Changes to a minibinder against a probable oxidoreductase

The target is a probable oxidoreductase with this sequence: MSLVTTEFGFTSTADDVLADVDLSGRRAVVTGATSGIGVETARALAAAGAEVVLGVRRLAGLDVAAQIAESTGNRAVSAEVLDVADLGSVTEFASRVGVEPVHILINNAGIMALPELVRTGQGREMHFATNYLGHFALTVGLHGALKAAGGARVVSVSSSAHLMSPVVFDDLDYRFRPYDPWTAYGQSKTASVLLAVGITQRWRNDGIVSNALNPGAIATGLQKHTGGLRTPVDRRKTVEQGAATSALLAASPLVDGIGGHYFEDCNESTVVAQRNDDFRGVASYALDPVNASRLWDIAMALANPIERAVRRD

The starting minibinder has this sequence: MSFKKYFEIAQAVGGDAQKGLQLFANAMPDKLDEIRAYLETAETITEEDREFGLREVSKMEKIEAEKRKQ

Predicted structure:
């Protein structure tokens, strides 16, 4: 099959991608939308007419929701408390938000390469818990709402760092091997791609597809007010450019029906046989349906205490 | 992991390299001298990142100095 390619690229913004897209009547959920590409993704979806729910750890997200509503003229922007590292918070959020259909879920929240090993209170390595497991639990908790939408998309924000490590299934939590910030982060981002593969495998017949992306390198404050905004300095994107691939996967007709793939710069990535210095492409281990199936079963056990207790035996 | 190796990977993988710098400086206050030395001499970083990094190191040096007074 040929790769999905679009007219958009490295310099395209989320507004460029959504210019001809009308999301009136659609409902989007965006996690981690308190700064950076998460806020811009949410803003662009709202500007295109979507109702947007921000999943945020703190009530400061109410200010972000108000700012988006004001700047876009769309009053249907709200914030709900969500800590993706806390499965109880995820369950409560899914119960509150899942009473209405969800057409678009952006799994955007994340942490990057903590210099030292940190575990949750349940002993889970922090990148795996935050970047993957919380979003897995959220997505499963919203399955009914996604199905009820009659055509839903789940977007996994991954990273080129997935090229640093596959999922190491037998040591997710670094209990046996030395901690490395980049392989821990990389493992969690590989898991994020496998989430998109797993969702598409299981829920395509429910009208749900999912893709993953690498947003690229984001330059803080760069190019917002320049006439040459679309020209990246030092191969870095503005926040508006960084949100473009998320917006494409969330809402563009150019990717209708596409699921289980990995995108960067608004285009489907090639599978690579090795990590190159440019960190472009996707590893075959991140797209492998057997890996996706295995990870899903593990995540179901970890997110469901009853299933975890049975498996201990 | 040294700051040089950590930060070079942060730049290469397309993450938020400035956020990575903040995380490293906060987690490793005993390496602030190492971070400063790298930022002052490195030829492979942008001037924007150098200026941001030196500001962050200065903030952390002040915090560490205040801890010693208490």
């Amino acid at each position: 099959m040929s790769l999905v390619t679009t007219e958009f690229g490295f310099t395209s913004t989320a507004d460029d991608v959504l210019a001809d897209v009308d999301l009136s009547g659609r409902r989007a959920v965006v996690t981690g939308a308190t700064s950076g590409i998460g806020v811009e993704t949410a803003r662009a979806l709202a500007a295109a007419g979507a109702e947007v729910v921000l999943g945020v750890r703190r009530l400061a997200g109410l200010d972000v929701a108000a700012q988006i509503a004001e700047s876009t003229g769309n009053r249907a922007v709200s914030a709900e408390v969500l800590d993706v590292a806390d499965l109880g918070s995820v369950t409560e959020f899914a119960s509150r938000v899942g009473v209405e259909p969800v057409h678009i879920l952006i799994n955007n929240a994340g942490i990057m390469a903590l210099p030292e090993l940190v575990r949750t209170g349940q002993g889970r390595e922090m990148h795996f818990a935050t970047n993957y497991l919380g979003h897995f639990a959220l997505t499963v908790g919203l399955h009914g709402a996604l199905k009820a939408a009659g055509g839903a998309r789940v977007v996994s924000v991954s990273s080129s760092a997935h090229l640093m490590s596959p999922v190491v299934f037998d040591d997710l939590d670094y209990r046996f091997r030395p901690y490395d910030p980049w392989t821990a982060y990389g493992q969690s981002k590989t898991a994020s791609v496998l989430l998109a593969v797993g969702i598409t495998q299981r829920w395509r017949n429910d009208g749900i597809v999912s893709n993953a992306l690498n947003p690229g390198a984001i330059a803080t404050g760069l190019q917002k007010h320049t006439g040459g905004l679309r020209t990246p300095v030092d191969r870095r994107k503005t926040v508006e450019q960084g949100a473009a691939t998320s917006a494409l996967l969330a809402a563009s007709p150019l990717v209708d029906g596409i699921g289980g793939h990995y995108f960067e710069d608004c285009n489907e990535s090639t599978v690579v046989a090795q990590r190159n210095d440019d960190f472009r492409g996707v590893a075959s281990y991140a797209l492998d349906p057997v890996n996706a199936s295995r990870l899903w079963d593990i995540a179901m056990a970890l997110a469901n205490p009853i299933e975890r207790a049975v498996r201990r035996d | 992991m040294s700051f040089k190796k950590y930060f070079e990977i942060a730049q290469a993988v397309g993450g938020d390299a400035q956020k990575g710098l903040q995380l490293f400086a906060n987690a490793m206050p005993d390496k602030l001298d190492e971070i400063r030395a790298y930022l002052e001499t490195a030829e492979t970083i942008t001037e924007e990142d150098r200026e941001f990094g030196l500001r962050e190191v200065s903030k952390m040096e002040k915090i560490e100095a205040e801890k010693r007074k208490q």

All structures and binding effects here are predicted rather than measured, so experiments might show otherwise.

Q: What does F24Y, in binder helix 2, do to the starting design?

A: It is predicted to be neutral. Either ring rests against target P115, and the added hydroxyl finds no partner on the target. Binder M28 loses its contact with P115. The starting sequence remains the working design.

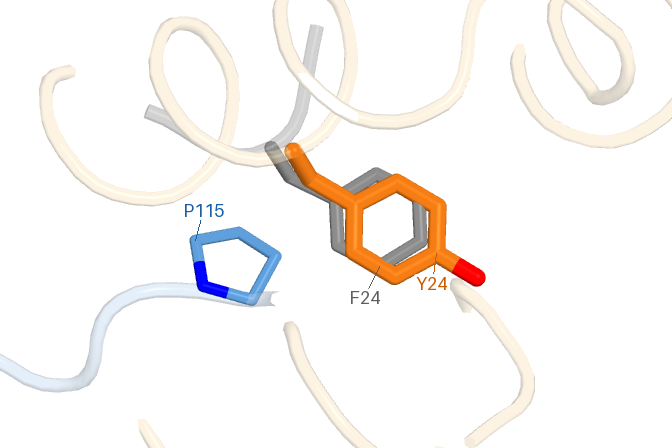
F24Y beside target P115, with the old side chain gray, the new one orange and target residues blue. The close-ups each come from a single predicted structure, whose polar contacts are dashed; the text follows the consensus of the predictions, so the two can differ.

Q: How does I9E, in binder helix 1, fare?

A: Computed binding goes down, and I9 stays. Glutamate touches target M164 and W182, just as isoleucine does, so the likely cost is that of holding a charge against two hydrophobic side chains.

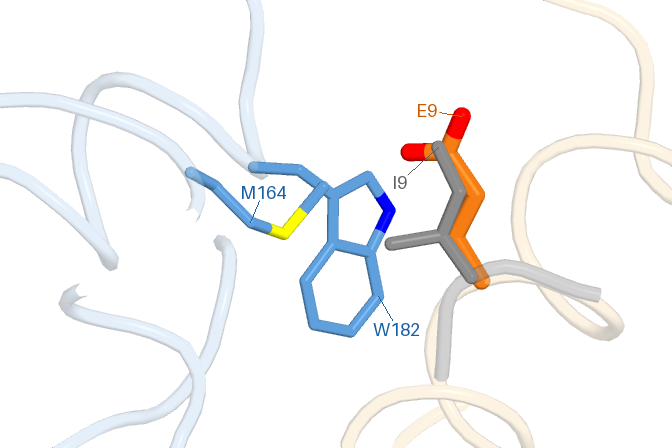
I9E with target M164 and W182.

Q: What follows from E48Y, in binder helix 4?

A: The change is predicted to be beneficial. Glutamate only grazes target L222, whereas tyrosine lies against target G221, L222 and H225 and hydrogen bonds to the backbone of G221 and L222. A ring with a polar tip seems to suit this patch, covering its surface while pairing with its backbone. E48Y enters the working design.

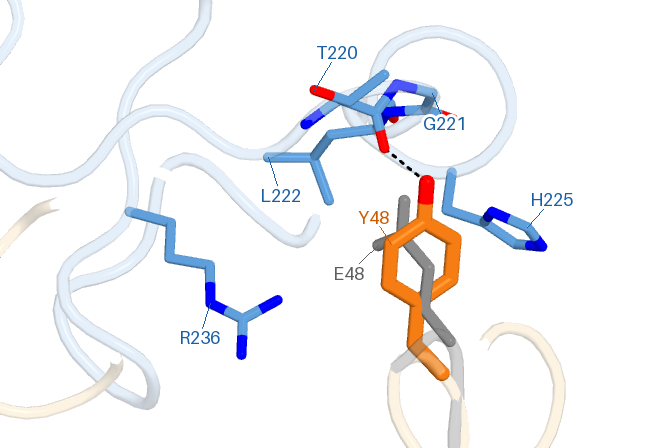
E48Y with target T220, G221, L222, H225 and R236.

Q: What happens with M1A+V13F, at the binder's N-terminus and in helix 1?

A: Computed binding goes down sharply, and the mutant is dropped. In the working design, binder M1 touches target W182, while binder V13 nestles among target A161, W182 and F279 and hydrogen bonds through its backbone to target S160. The mutant cannot be placed reliably on the target. Phenylalanine may be too large for the valine's site, but shortening M1 could also matter.

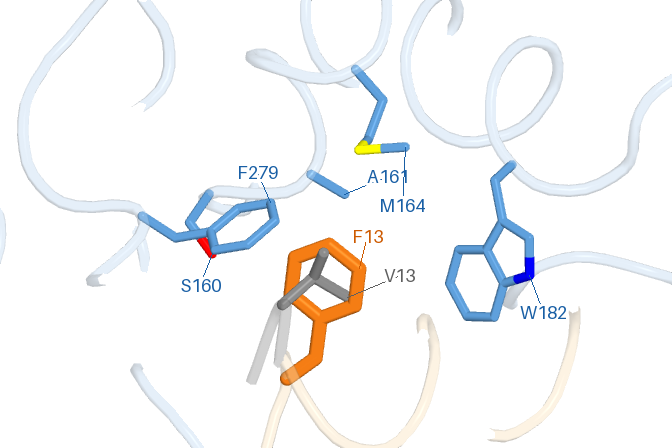
V13F with target S160, A161, M164, W182 and F279.

Q: What is the effect of I9F+T46D+Y48T, in binder helix 1, a loop and helix 4?

A: The combination is predicted to be strongly deleterious and is not kept. Beforehand, binder I9 contacts target W182, binder T46 brushes target R236, and binder Y48 engages target G221, L222 and H225. Afterward, the binding mode is uncertain. Threonine probably lacks the tyrosine's reach, and phenylalanine may crowd W182, but no single change can be blamed.

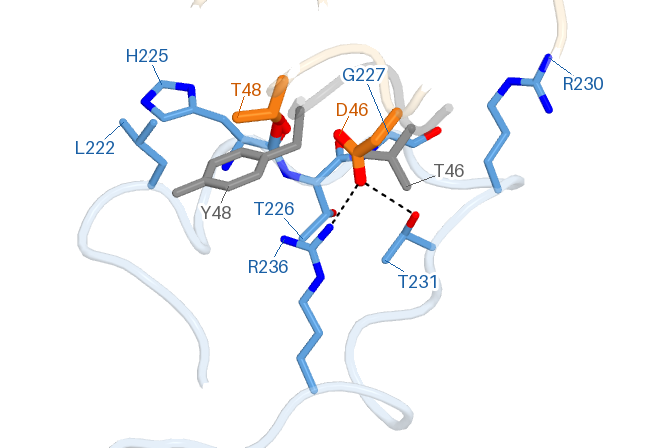
Y48T and T46D with nearby target residues, including L222, H225 and R236.

Q: How does K19E+M28Y+T46N, in binder helix 2 and two loops, compare with the working design?

A: Computed binding goes up. Binder M28 touches only target E116, but Y28 lies against target P115 and E116, hydrogen bonding to E116 and to the P115 backbone. Binder N46 trades threonine's glancing contact with target R236 for packing and a hydrogen bond with target D234. Neither residue at binder position 19 holds a lasting target contact. The new hydrogen bonds plausibly help, though their effects are not separated. All three changes are carried forward.

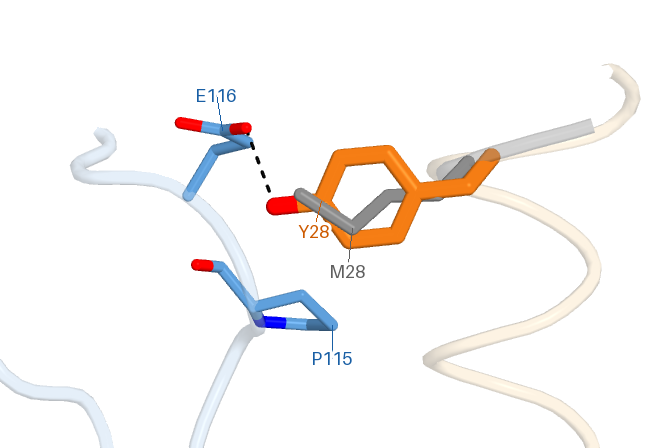
M28Y with target P115 and E116.

Q: What does L23W, in binder helix 2, do?

A: It is predicted to be strongly deleterious, so L23 stays. Tryptophan keeps leucine's contact with target P115 and also reaches target L114, but binder N46 loses its hydrogen bond to target D234. The bulky ring may disturb how the binder sits, despite touching more of the target locally.

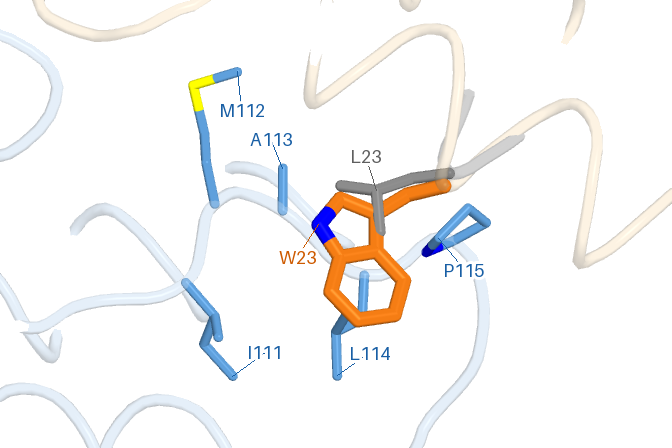
L23W with target I111, M112, A113, L114 and P115.

Q: What comes of A10S+V13Q+A17L, in binder helices 1 and 2?

A: Computed binding goes down steeply, and the working design stands. Before the changes, binder A10 and V13 both touch target W182, V13 also meets target A161 and F279, and binder A17 skims target R236. No dependable arrangement emerges for the mutant. Polar side chains probably suit the hydrophobic surface around W182 poorly, although the larger residue at binder position 17 may contribute.

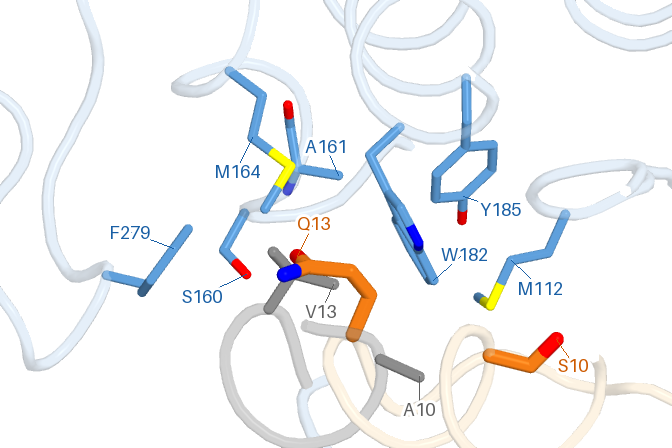
V13Q and A10S with surrounding target residues, including M112, A161, W182 and F279.

Q: How does E19Q, in binder helix 2, turn out?

A: It is predicted to be neutral, and E19 is retained. Glutamate has no persistent target partner here, and glutamine only grazes target M112, which suggests that this charge matters little. A backbone hydrogen bond appears between binder G14 and target A217 without a clear benefit.

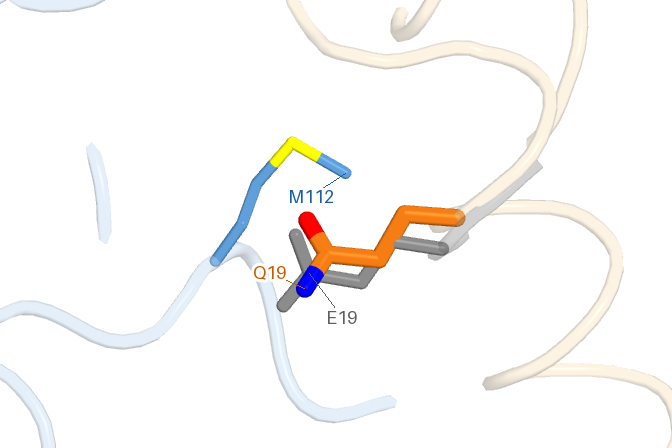
E19Q with target M112.

Q: What happens when binder helix 2 carries L23I+F24L?

A: Computed binding goes down by a wide margin, and neither change is kept. Binder I23 preserves the contact with target P115 and adds target M112, while binder position 24 only brushes P115 before and after. Binder E19 also gains contact with M112, and binder G14 gains a backbone hydrogen bond to target A217. However, binder Y28 loses its hydrogen bond to the P115 backbone. That loss, or isoleucine's weaker preference for helices, may matter, but the contacts do not readily explain so large a drop.

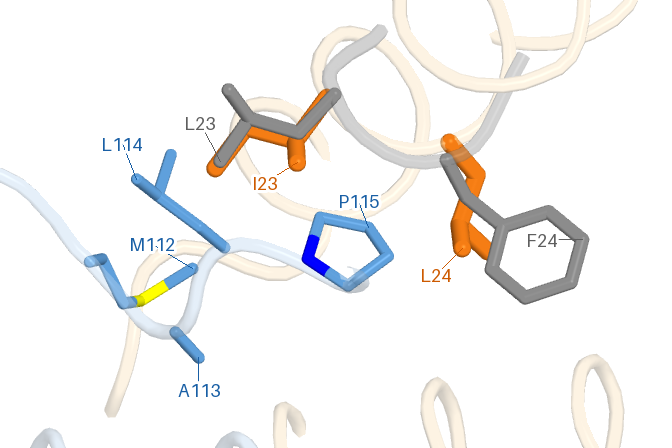
L23I and F24L with target M112, A113, L114 and P115.

Q: What is the result of V13A+A27R+D49N, in binder helices 1, 2 and 4?

A: This mutant is predicted to be highly deleterious and is set aside. Binder A13 keeps valine's contacts with target S160, A161 and F279 but no longer reaches W182. D49N removes a salt bridge to target R236, and binder Y6 loses contact with target P115. Binder R27 stays against P115 and forms a salt bridge to target E116, which apparently cannot make up for the combined losses.

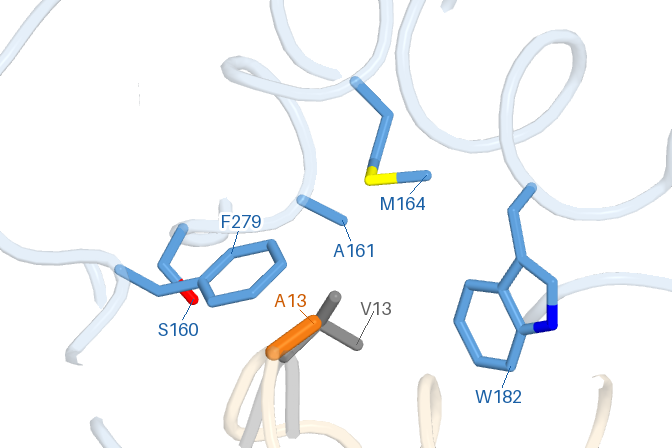
V13A with target S160, A161, M164, W182 and F279.

Q: How does A10L+E56Y, in binder helices 1 and 4, fare?

A: The pair is predicted to be beneficial. Binder L10 keeps alanine's contact with target W182 and extends to target M112, while binder position 56 has no stable target contact in either form. Fuller hydrophobic packing by leucine is the likelier explanation, though neither change is tested alone. The gain comes despite lost hydrogen bonds from binder Y28 to target E116 and from binder N46 to target D234. Both changes join the working design.

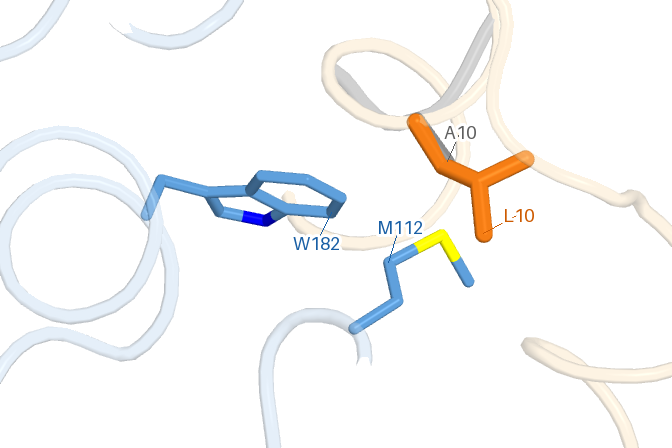
A10L with target M112 and W182.

Q: What does Y6L, in binder helix 1, do?

A: Computed binding goes down sharply, so Y6 stays. The tyrosine lies against target A113, P115, P181 and W182, with a side-chain hydrogen bond to the A113 backbone and another from its own backbone to W182. With leucine, the binder's placement becomes uncertain. A shorter side chain with neither ring nor hydroxyl probably cannot bridge these two stretches of the target.

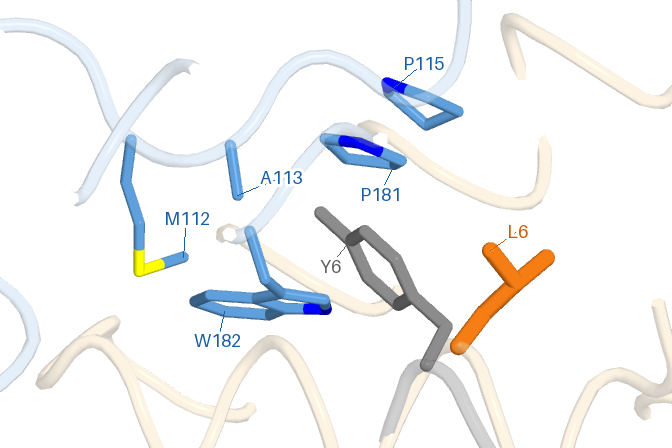
Y6L laid onto the earlier design's pose, with target M112, A113, P115, P181 and W182.

Q: What is the effect of Y6W+I9L, both in binder helix 1?

A: The pair is predicted to be strongly deleterious and is discarded. In the working design, binder Y6 spans target A113 and W182, and binder I9 rests on target M164 and W182. The mutant's modelled complex is too uncertain to show what replaces these contacts. Tryptophan is aromatic but bulkier and lacks the hydroxyl, so it may fit poorly, though I9L could share responsibility.

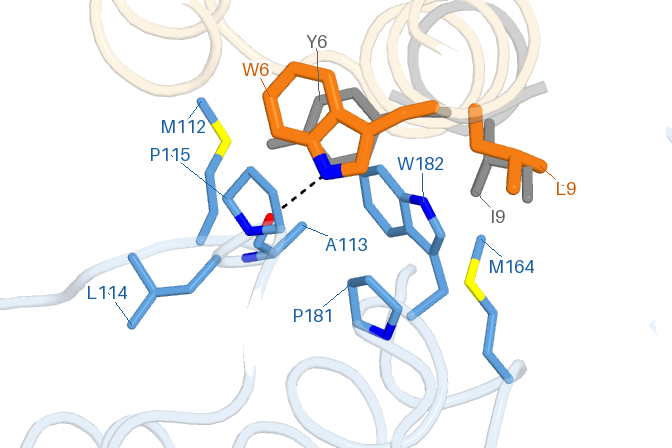
Y6W and I9L with nearby target residues, including A113, P115, M164, P181 and W182.

Q: What follows from M1I+Y6F+A17G, at the binder's N-terminus and in helices 1 and 2?

A: Computed binding goes down greatly, leaving the working design unchanged. Binder F6 still touches target A113, P181 and W182, but loses target P115 and the hydrogen bonds to A113 and W182. Binder I1 keeps methionine's contact with P181 but not W182. Binder position 17 has no lasting target contact either way, although glycine may loosen its helix. The result fits a role for the Y6 hydroxyl without isolating it.

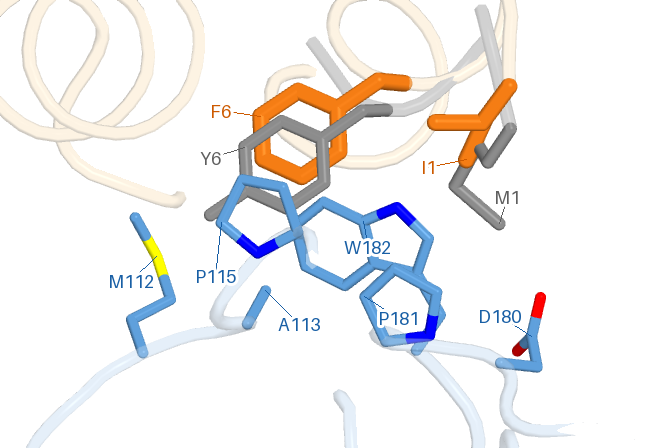
Y6F and M1I with target M112, A113, P115, D180, P181 and W182.

Q: How does I9L+L23D+Y56N, in binder helices 1, 2 and 4, turn out?

A: It is predicted to be highly deleterious and is not adopted. Binder L9 still meets target M164 and W182, binder D23 still meets target P115, and binder position 56 remains without a steady partner. Yet the binder shifts on the target, and its Y28 loses contact with target E116. A charge against the nonpolar proline ring is a plausible cause, but the other changes cannot be ruled out.

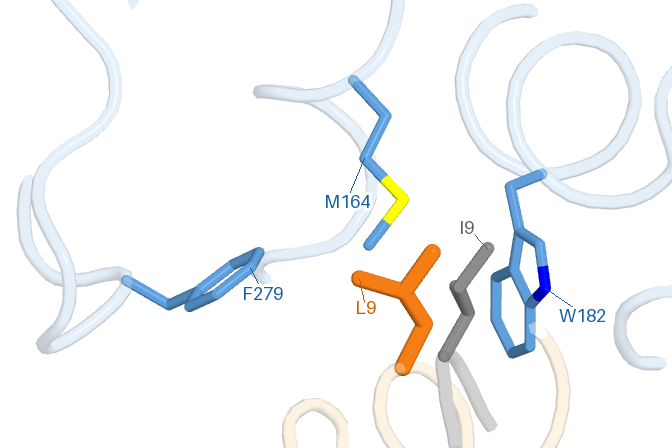
I9L with target M164, W182 and F279.

Q: What happens with M1I+L10Y+L23W, at the binder's N-terminus and in helices 1 and 2?

A: Computed binding goes down steeply, and the changes are dropped. In the working design, binder M1 touches target P181 and W182, binder L10 touches target M112 and W182, and binder L23 touches target P115. The mutant has no trustworthy placement. L23W is already predicted to be strongly deleterious alone, so this says little about M1I or L10Y individually.

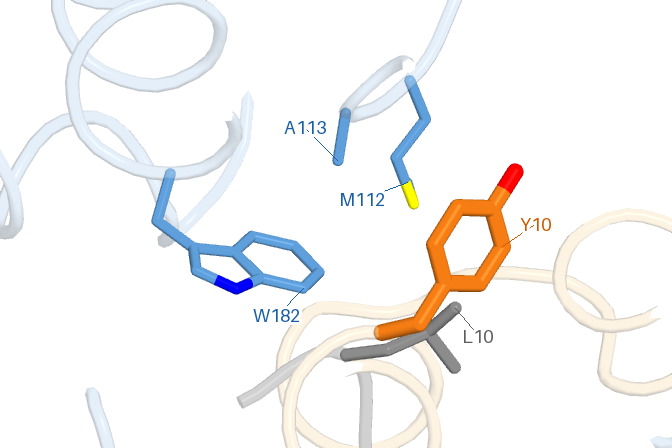
L10Y with target M112, A113 and W182.

The best design overall carries A10L+K19E+M28Y+T46N+E48Y+E56Y, with a confidently modelled interface and far better computed binding than the start. Its sequence is: MSFKKYFEILQAVGGDAQEGLQLFANAYPDKLDEIRAYLETAETINEYDREFGLRYVSKMEKIEAEKRKQ

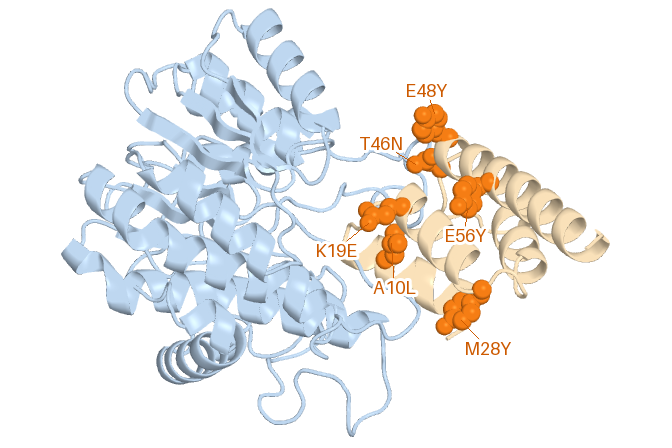
The final complex, with the target pale blue, the binder pale orange and side chains that differ from the start as orange spheres.

The predictions favor a binder that surrounds target W182 with closely fitted, largely hydrophobic side chains. Binder position 6 prefers tyrosine, which combines ring packing with a hydrogen bond to the target A113 backbone. Around it, the favored binder residues are M1 against target P181, I9 against target M164, L10 against target M112, and a compact V13 against target A161 and F279, with binder A12 also meeting F279.

At target P115 and E116, the predictions favor nonpolar binder L23, F24 and A27, along with Y28 and its hydrogen bond to the P115 backbone. Tyrosine is also preferred to glutamate at binder position 48, although neither its contacts nor those of binder N46 and D49 are among the final model's steady ones.

The predictions argue most directly against leucine at binder position 6, glutamate at 9 and tryptophan at 23. More tentatively, since the evidence comes from combined changes, they disfavor other aromatic residues at 6, aspartate at 23, and larger, smaller or polar replacements for V13.